Side-chain edits in a minibinder against yeast FMP46

The target was the putative mitochondrial redox protein FMP46 from Saccharomyces: MSFWKTLQRQPRTISLFTNDIASNIKSQKCLQLLKGDVSHRFDVEIANRFPTWDQLQYMRTSCPQGPVSLQRQIPKLDSVLKYKHTDPTFGMDLQKCVQRGLWNPKEALWVDWENKLVGNEPADIDKYIIQRK

The starting design was an 83-residue helical minibinder: SAVVERLAELIIEAWGEPARKFRDGLRAELAAMSEAERREVLRELLEEADRVMEVRRLRGGDMSLEEQRRLMRRIRAFAAANQ

In silico complex, binder last:
Amino acid sequence: MSFWKTLQRQPRTISLFTNDIASNIKSQKCLQLLKGDVSHRFDVEIANRFPTWDQLQYMRTSCPQGPVSLQRQIPKLDSVLKYKHTDPTFGMDLQKCVQRGLWNPKEALWVDWENKLVGNEPADIDKYIIQRK
Amino acid sequence: SAVVERLAELIIEAWGEPARKFRDGLRAELAAMSEAERREVLRELLEEADRVMEVRRLRGGDMSLEEQRRLMRRIRAFAAANQ
């Protein structure tokens, strides 16, 4: 395969944001669905840091379910959205965010960056990511 | 040729680390192509680079929004000069 075609065929990435995959049943279900489909053309990344400011804005403004999904995952989202872009919350370890009341440890957040899909529910992964192949 | 080197450089800047690993191979491949084949690569670069860089930036990569916009302007200018 050519070098150019190899670069063009990099798999898309789906991120699963969690402070602790081992203690979050909902996120475990999301991960099982994503990793269990051997025919899919994506990689799964476990993200253990609070979304960067750029990531948060992209999810909020470019992903139709982003605002609702973010509100469920991030207590006080409206306050966080007013922080300076350089605020240390962005990119902070999610365990620290849980301790500060900025991350709901019982909720799941998955992101398909390329397709502009964001959600909390494992069932939506099955419907919109797995079954669309 | 200068066109081959410039095209390779733009691809490497847009794709980042994956492309840097293939630098010499990519240059040799582009040099071996016909002009028509290189035009197709340039067309594909125009179609794909912005999204590739956006995903790279959003995944906590080494690309800022300003860098993405600047490189896209360079890609578009190169394409306009070499169509």
């Amino acid at each position: 395969m050519s070098f150019w075609k190899t670069l063009q065929r990099q798999p898309r990435t789906i991120s699963l944001f969690t402070n602790d995959i081992a203690s979050n049943i909902k996120s475990q279900k999301c991960l099982q669905l994503l990793k269990g489909d051997v025919s899919h053309r994506f990689d799964v990344e476990i993200a253990n840091r609070f979304p960067t400011w750029d990531q948060l804005q992209y999810m909020r403004t470019s992903c139709p379910q982003g605002p609702v999904s973010l509100q469920r995952q991030i207590p006080k989202l409206d306050s966080v959205l007013k922080y300076k872009h350089t605020d240390p919350t962005f990119g902070m370890d999610l365990q620290k965010c849980v301790q500060r009341g900025l991350w709901n440890p019982k909720e799941a957040l998955w992101v398909d960056w390329e397709n502009k899909l964001v959600g909390n529910e494992p069932a939506d992964i099955d419907k919109y990511i797995i079954q669309r192949k | 040729s200068a066109v081959v080197e410039r095209l390779a450089e733009l691809i490497i800047e847009a794709w980042g680390e994956p492309a840097r690993k293939f630098r010499d191979g990519l240059r040799a491949e582009l040099a071996a192509m016909s002009e028509a084949e290189r035009r197709e690569v340039l067309r594909e670069l125009l179609e794909e680079a912005d999204r590739v860089m956006e995903v790279r930036r959003l995944r906590g990569g080494d690309m800022s929004l300003e860098e993405q916009r600047r490189l896209m302007r360079r890609i578009r200018a190169f394409a306009a000069a070499n169509q």

The site had two patches. At the target's N-terminus, S2 and the helical residues F3, W4, K5, T6, L7 and Q8 met side chains from binder helices 1, 2 and 3. Further along, binder helix 3 lay against target D54, Q55, Y58, W113 and E114, and reached T13 on a strand.

All structures and outcomes here came from computer prediction, and none was measured in a laboratory. Each trial edited the binder and was compared with the parent, the best design up to that point.

Trial 1. Following E48->R and R57->K, both in helix 3, predicted binding was reduced. Binder R48 still hydrogen bonded to target Q8 but lost the glutamate's packing against it. K57, though still positive, did not maintain the arginine's salt bridge to target D54. Either loss could have mattered.

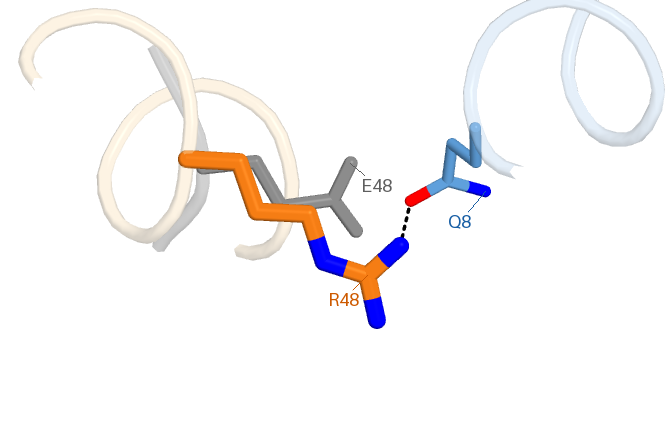
E48->R beside target Q8, with the old side chain in gray, the new one in orange and target residues in blue. The close-ups each come from a single predicted structure, whose polar contacts are dashed; the text counts only contacts that most of the models share.

Trial 2. Predicted affinity for the E29->R variant went down sharply. From helix 2, binder E29 had rested against target S2 and F3 and hydrogen bonded to S2 and the backbone of F3 and W4. A carboxylate suits the exposed backbone NH groups at the start of a helix, whereas arginine is itself a donor. The variant could not be placed reliably on the target.

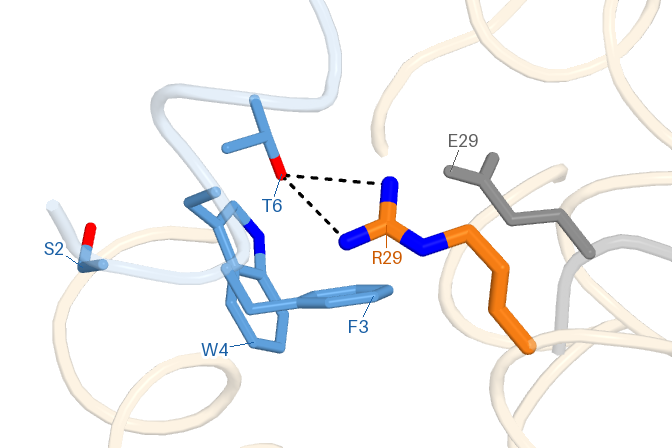
E29->R with target S2, F3, W4 and T6.

Trial 3. E29->A with E54->Y, compared with the parent, was predicted to reduce affinity greatly. The binding mode became uncertain. Alanine could not supply the hydrogen bonds of binder E29, a plausible cause, but the helix 3 residue facing target Y58 had changed as well.

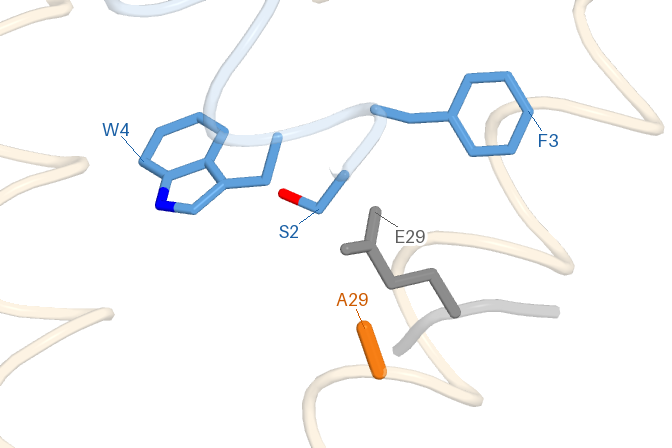
E29->A, with the variant laid onto the parent's pose, near target S2, F3 and W4.

Trial 4. Following A19->M and F22->L in helix 2, modelled binding was much weaker. Binder A19 had touched target L7, and the F22 ring had covered target F3, T6 and L7. No dependable arrangement emerged. Methionine may have crowded L7, or leucine may have covered too little of this surface.

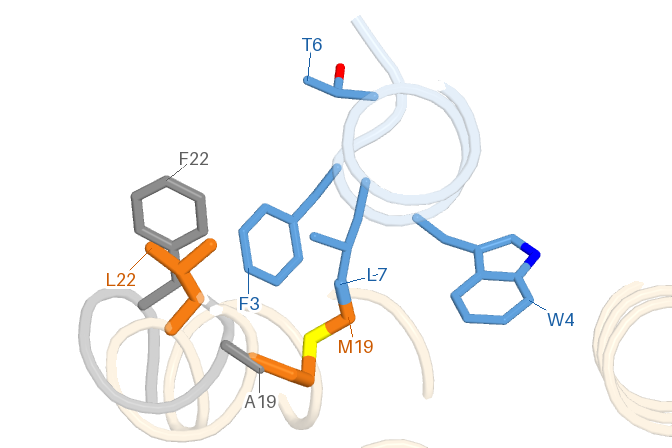
F22->L and A19->M with target F3, W4, T6 and L7.

Trial 5. Predicted affinity for the variant with E29->R and E48->Q fell steeply. Again the complex was poorly defined. E29->R had done this alone, so the trial said little about whether glutamine could replace binder E48 against target Q8.

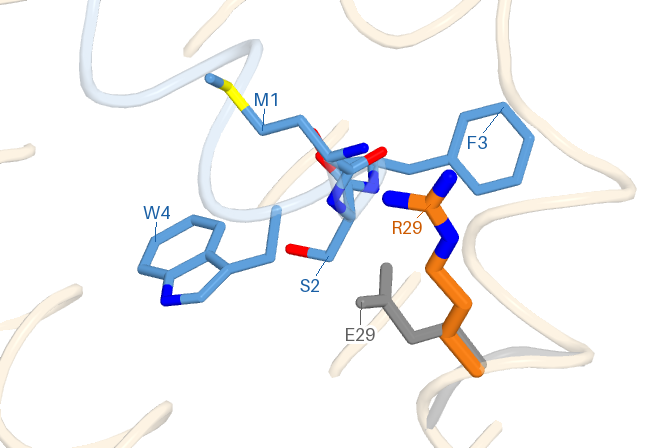
E29->R, with the variant laid onto the parent's pose, near target M1, S2, F3 and W4.

Trial 6. L58->M in helix 3 was predicted to leave affinity about the same. Like leucine, methionine lay against target D54, Y58 and W113 and made a backbone hydrogen bond to target Q55. One hydrophobic side chain stood in for another, and the parent kept its leucine.

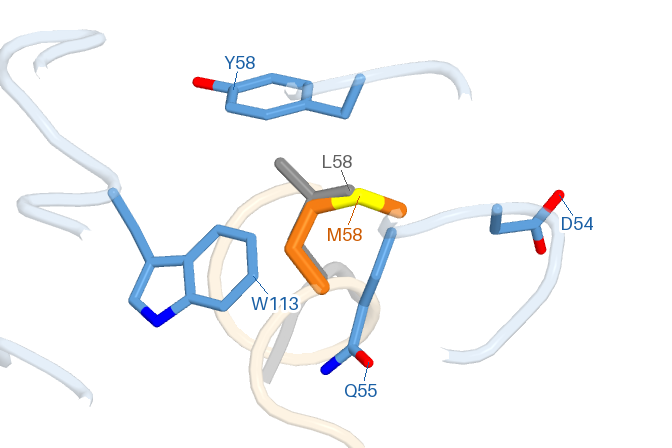
L58->M with target D54, Q55, Y58 and W113.

Trial 7. Following R57->L, computed binding was reduced. Leucine touched target D54 but could not form the arginine's salt bridge. Binder R59 gained a backbone hydrogen bond to target Q55, while binder E54 and L58 lost contact with target Y58 and D54, respectively. Together with trial 1, this suggested that the salt bridge was useful.

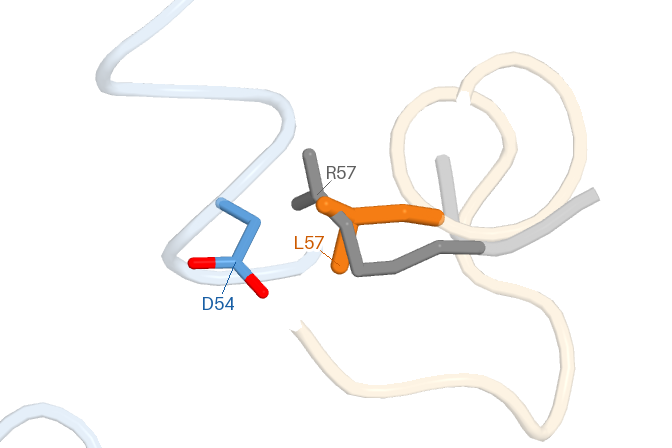
R57->L beside target D54.

Trial 8. Predicted affinity for the variant with P18->A and E44->M dropped greatly. Binder P18, in helix 2, had only grazed target L7. E44, in helix 3, had lain against target W4, hydrogen bonded to W4 and Q8, and formed a salt bridge with K5. Losing that polar network seemed the likelier reason that no reliable complex was found, although neither edit was tried alone.

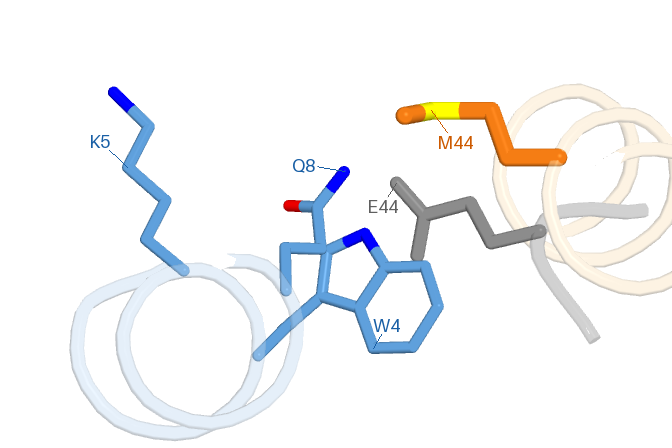
E44->M with target W4, K5 and Q8.

Trial 9. E54->Y, this time alone, was predicted to reduce affinity. Tyrosine rested against target Y58, as glutamate had, and reached no new partner, while binder R51 lost its packing against target E114. The complex remained well defined, which pointed to E29->A as the more disruptive edit in trial 3.

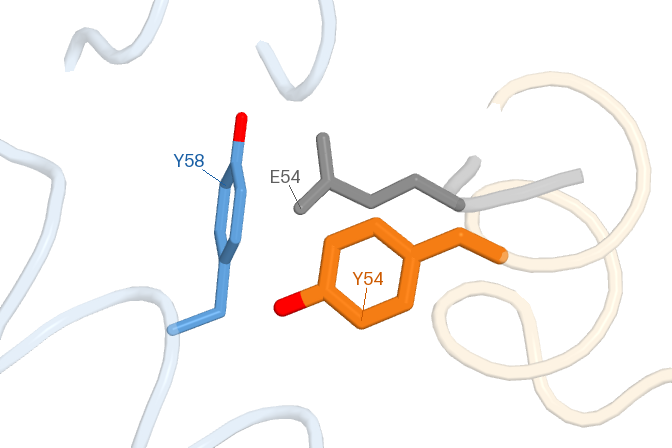
E54->Y beside target Y58.

Trial 10. Following W15->Y in helix 1, predicted binding was enhanced. Tyrosine kept the contacts with target W4 and L7 but gave up a hydrogen bond to the L7 backbone. Binder L45 now reached target W4, and binder R51 formed a salt bridge with target E114. The smaller ring may have let the binder settle more closely. This variant became the parent.

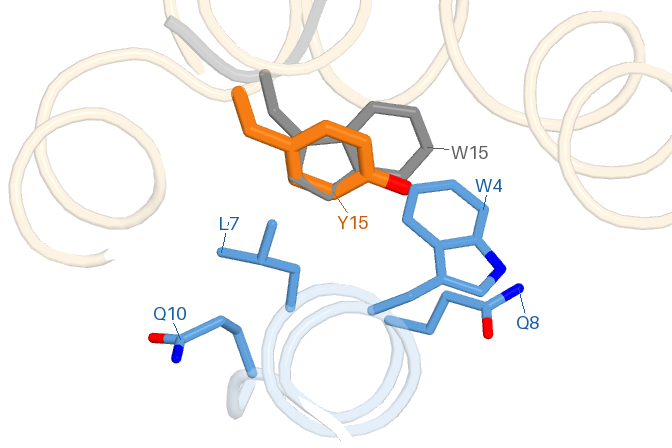
W15->Y with target W4, L7, Q8 and Q10.

Trial 11. Predicted affinity for the variant with L45->F and L58->M, both in helix 3, went up. Binder F45 met target W4 with an aromatic ring, and M58 added packing against target Q55 to the leucine's contacts. Binder R59 gained a salt bridge to target D43, while binder E44 lost its packing against W4. L58->M had been neutral in an earlier parent and L45->F was never tried alone, so the credit could not be divided. Both were carried forward.

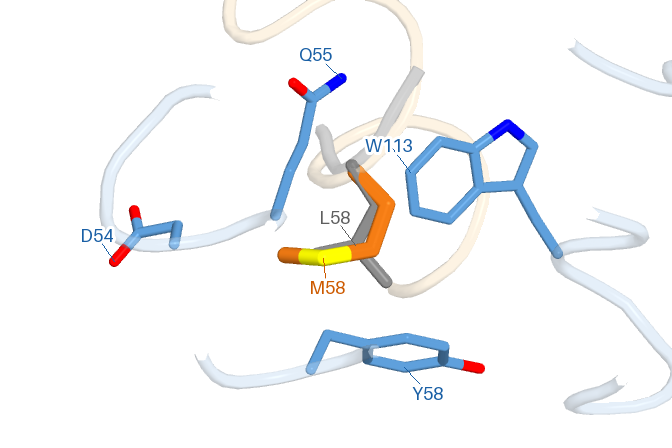
L58->M with target D54, Q55, Y58 and W113.

Trial 12. E29->Y, compared with the new parent, was predicted to reduce affinity severely. The binder again had no reliable placement. Like arginine and alanine, tyrosine lacked a carboxylate, supporting the inference that binder E29 anchored the complex by capping the target's first helix at S2, F3 and W4.

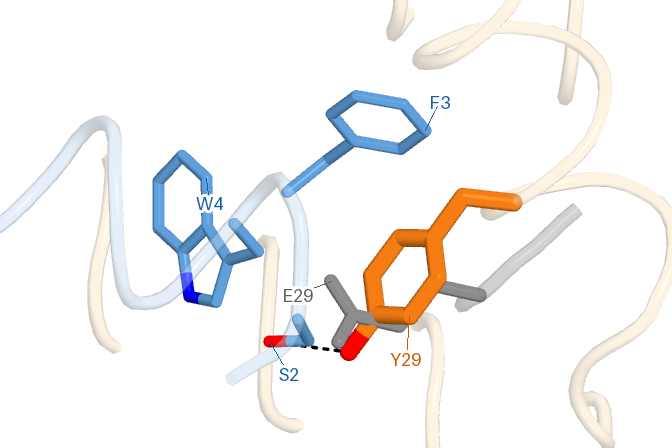
E29->Y with target S2, F3 and W4.

Trial 13. Following E54->F, modelled binding was enhanced. Glutamate had touched only target Y58, but phenylalanine also reached target W113 and E114. Binder E44 regained its packing against target W4 and binder R59 met target E45. Binder E48 lost its hydrogen bond to target Q8, and binder V55 its contact with W113. A nonpolar ring seemed to suit this aromatic patch. Tyrosine's poorer result in trial 9 could have reflected either its hydroxyl or the different parent. F54 was kept.

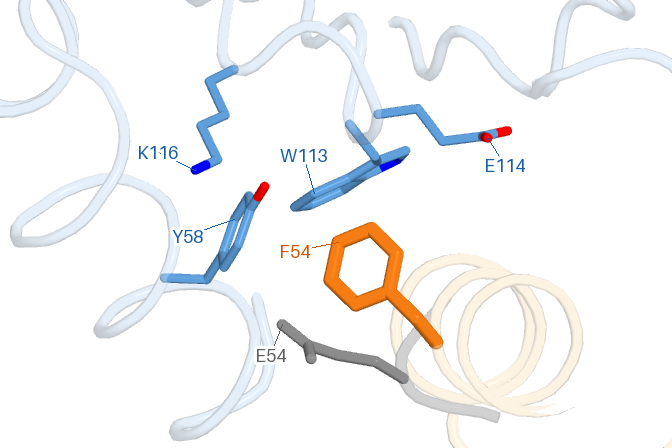
E54->F with target Y58, W113, E114 and K116.

Trial 14. Predicted affinity for the M58->L variant went down sharply. Leucine kept all of methionine's partners, so its own contacts did not explain the drop. Elsewhere, binder F54, R51 and E44 lost packing against target W113, E114 and W4, respectively, while binder E48 regained its hydrogen bond to target Q8. Since the two residues had been interchangeable in trial 6, methionine's flexibility perhaps mattered only after other edits, such as the neighboring F54.

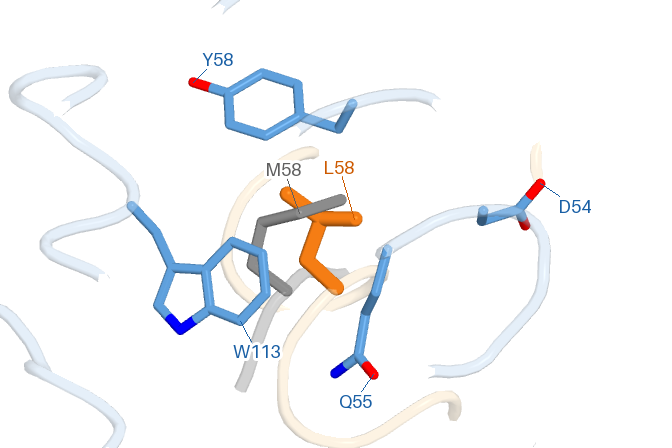
M58->L with target D54, Q55, Y58 and W113.

Trial 15. R51->T in helix 3 was predicted to reduce affinity greatly. Threonine still touched target E114 but had no charge to pair with it. Binder F54 also lost E114, binder R59 lost its salt bridge to target D43, and binder E44 no longer packed against target W4. The hydrogen bond from binder E48 to target Q8 returned but evidently did not compensate.

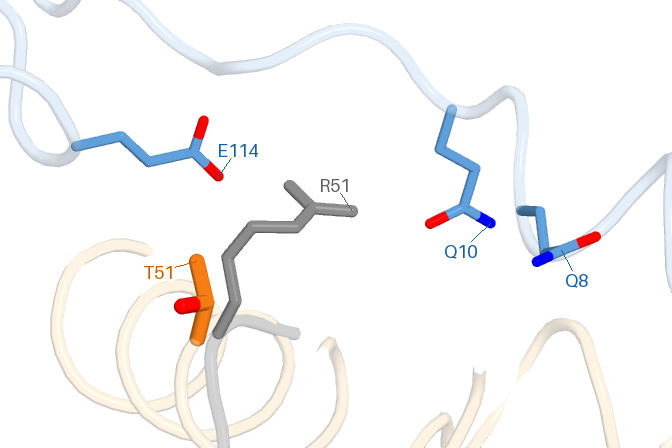
R51->T with target Q8, Q10 and E114.

Trial 16. Following Y15->A, computed binding was reduced. Alanine held neither target W4 nor L7, and the binder shifted. Binder I11, A19 and F22 lost contact with target W4, L7 and T6, respectively, while new contacts included binder S1 with target Q10 and binder V4 with L7. The ring had apparently helped set the binder's position.

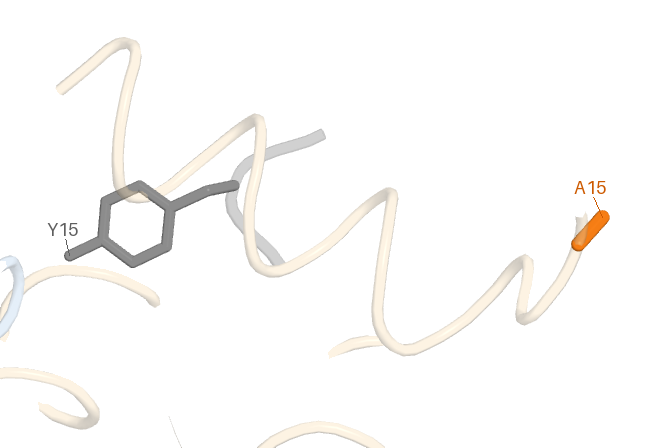
Y15->A, with the old binder laid onto the new pose and no target residue close enough to be drawn.

Trial 17. Predicted affinity for the R51->V variant fell steeply. Valine scarcely reached target E114, and the salt bridge was gone. Binder F54 lost E114, binder M58 lost target D54, and the contacts of binder E44 and E48 changed as in trial 15. Two short replacements, one polar and one nonpolar, had now fared similarly, suggesting a need for arginine's reach, its charge or both.

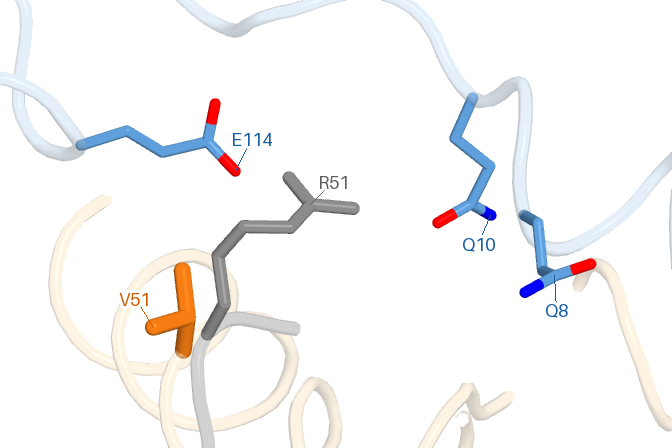
R51->V with target Q8, Q10 and E114.

Trial 18. Y15->E was predicted to reduce affinity. Glutamate, a poor match for the nonpolar surfaces of target W4 and L7, made no lasting contact. The binder moved again: its I11, A19 and F22 lost target W4, L7 and F3, respectively, although its V3 found L7 and its L26 and E29 made new contacts with W4. As with alanine, the missing ring was the likely cause.

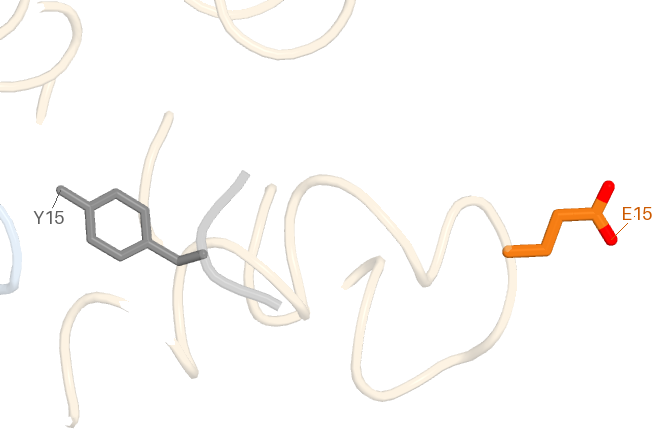
Y15->E, with the old binder laid onto the new pose and no target residue close enough to be drawn.

Trial 19. Following M58->V, predicted binding was greatly reduced. Valine kept the contact with target W113 and the backbone hydrogen bond to Q55, but no longer lay against target D54, Q55 or Y58. Binder F54 lost target E114, and binder R59 lost its salt bridge to D43. Both branched replacements had fared badly in this parent, consistent with a preference for a long, flexible chain.

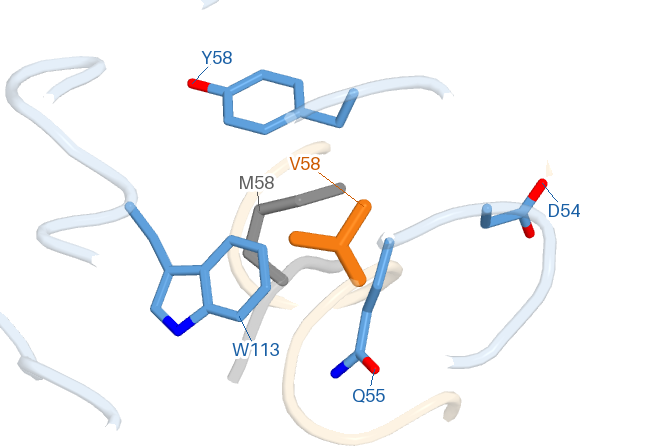
M58->V with target D54, Q55, Y58 and W113.

The best design came from trial 13 and carried W15->Y, L45->F, E54->F and L58->M. It had a confidently modelled interface and was predicted to bind far better than the starting design.

Its sequence was: SAVVERLAELIIEAYGEPARKFRDGLRAELAAMSEAERREVLREFLEEADRVMFVRRMRGGDMSLEEQRRLMRRIRAFAAANQ

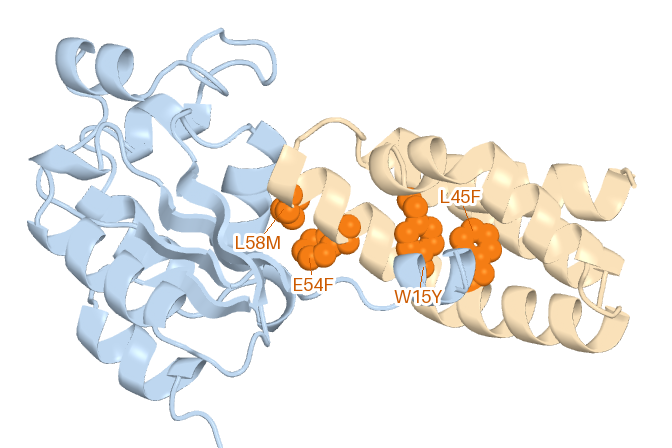
The whole final complex, with the target in pale blue, the binder in pale orange and the side chains that differ from the start as orange spheres.

At the target's N-terminal helix, the predictions favored a hydrophobic surface held in place by acidic residues. Binder E29 capped the helix, and every variant without it lost a well-defined complex. Binder position 15 needed an aromatic ring against target W4 and L7, with tyrosine preferred to tryptophan. Binder A19, F22 and F45 added nonpolar contact, and E44 engaged target W4, K5 and Q8, although these four were tested only in paired edits.

At the second patch, the predictions favored phenylalanine at binder position 54 and, alongside it, methionine at 58, both against target Y58 and W113. Around them, binder R51, R57 and R59 paired with target E114, D54 and D43, respectively, though R59 was never edited. The changes to avoid were removing the carboxylate at binder position 29 or the ring at 15, replacing arginine at 51 or 57 with a short neutral residue, and putting a branched side chain at 58 in the final design.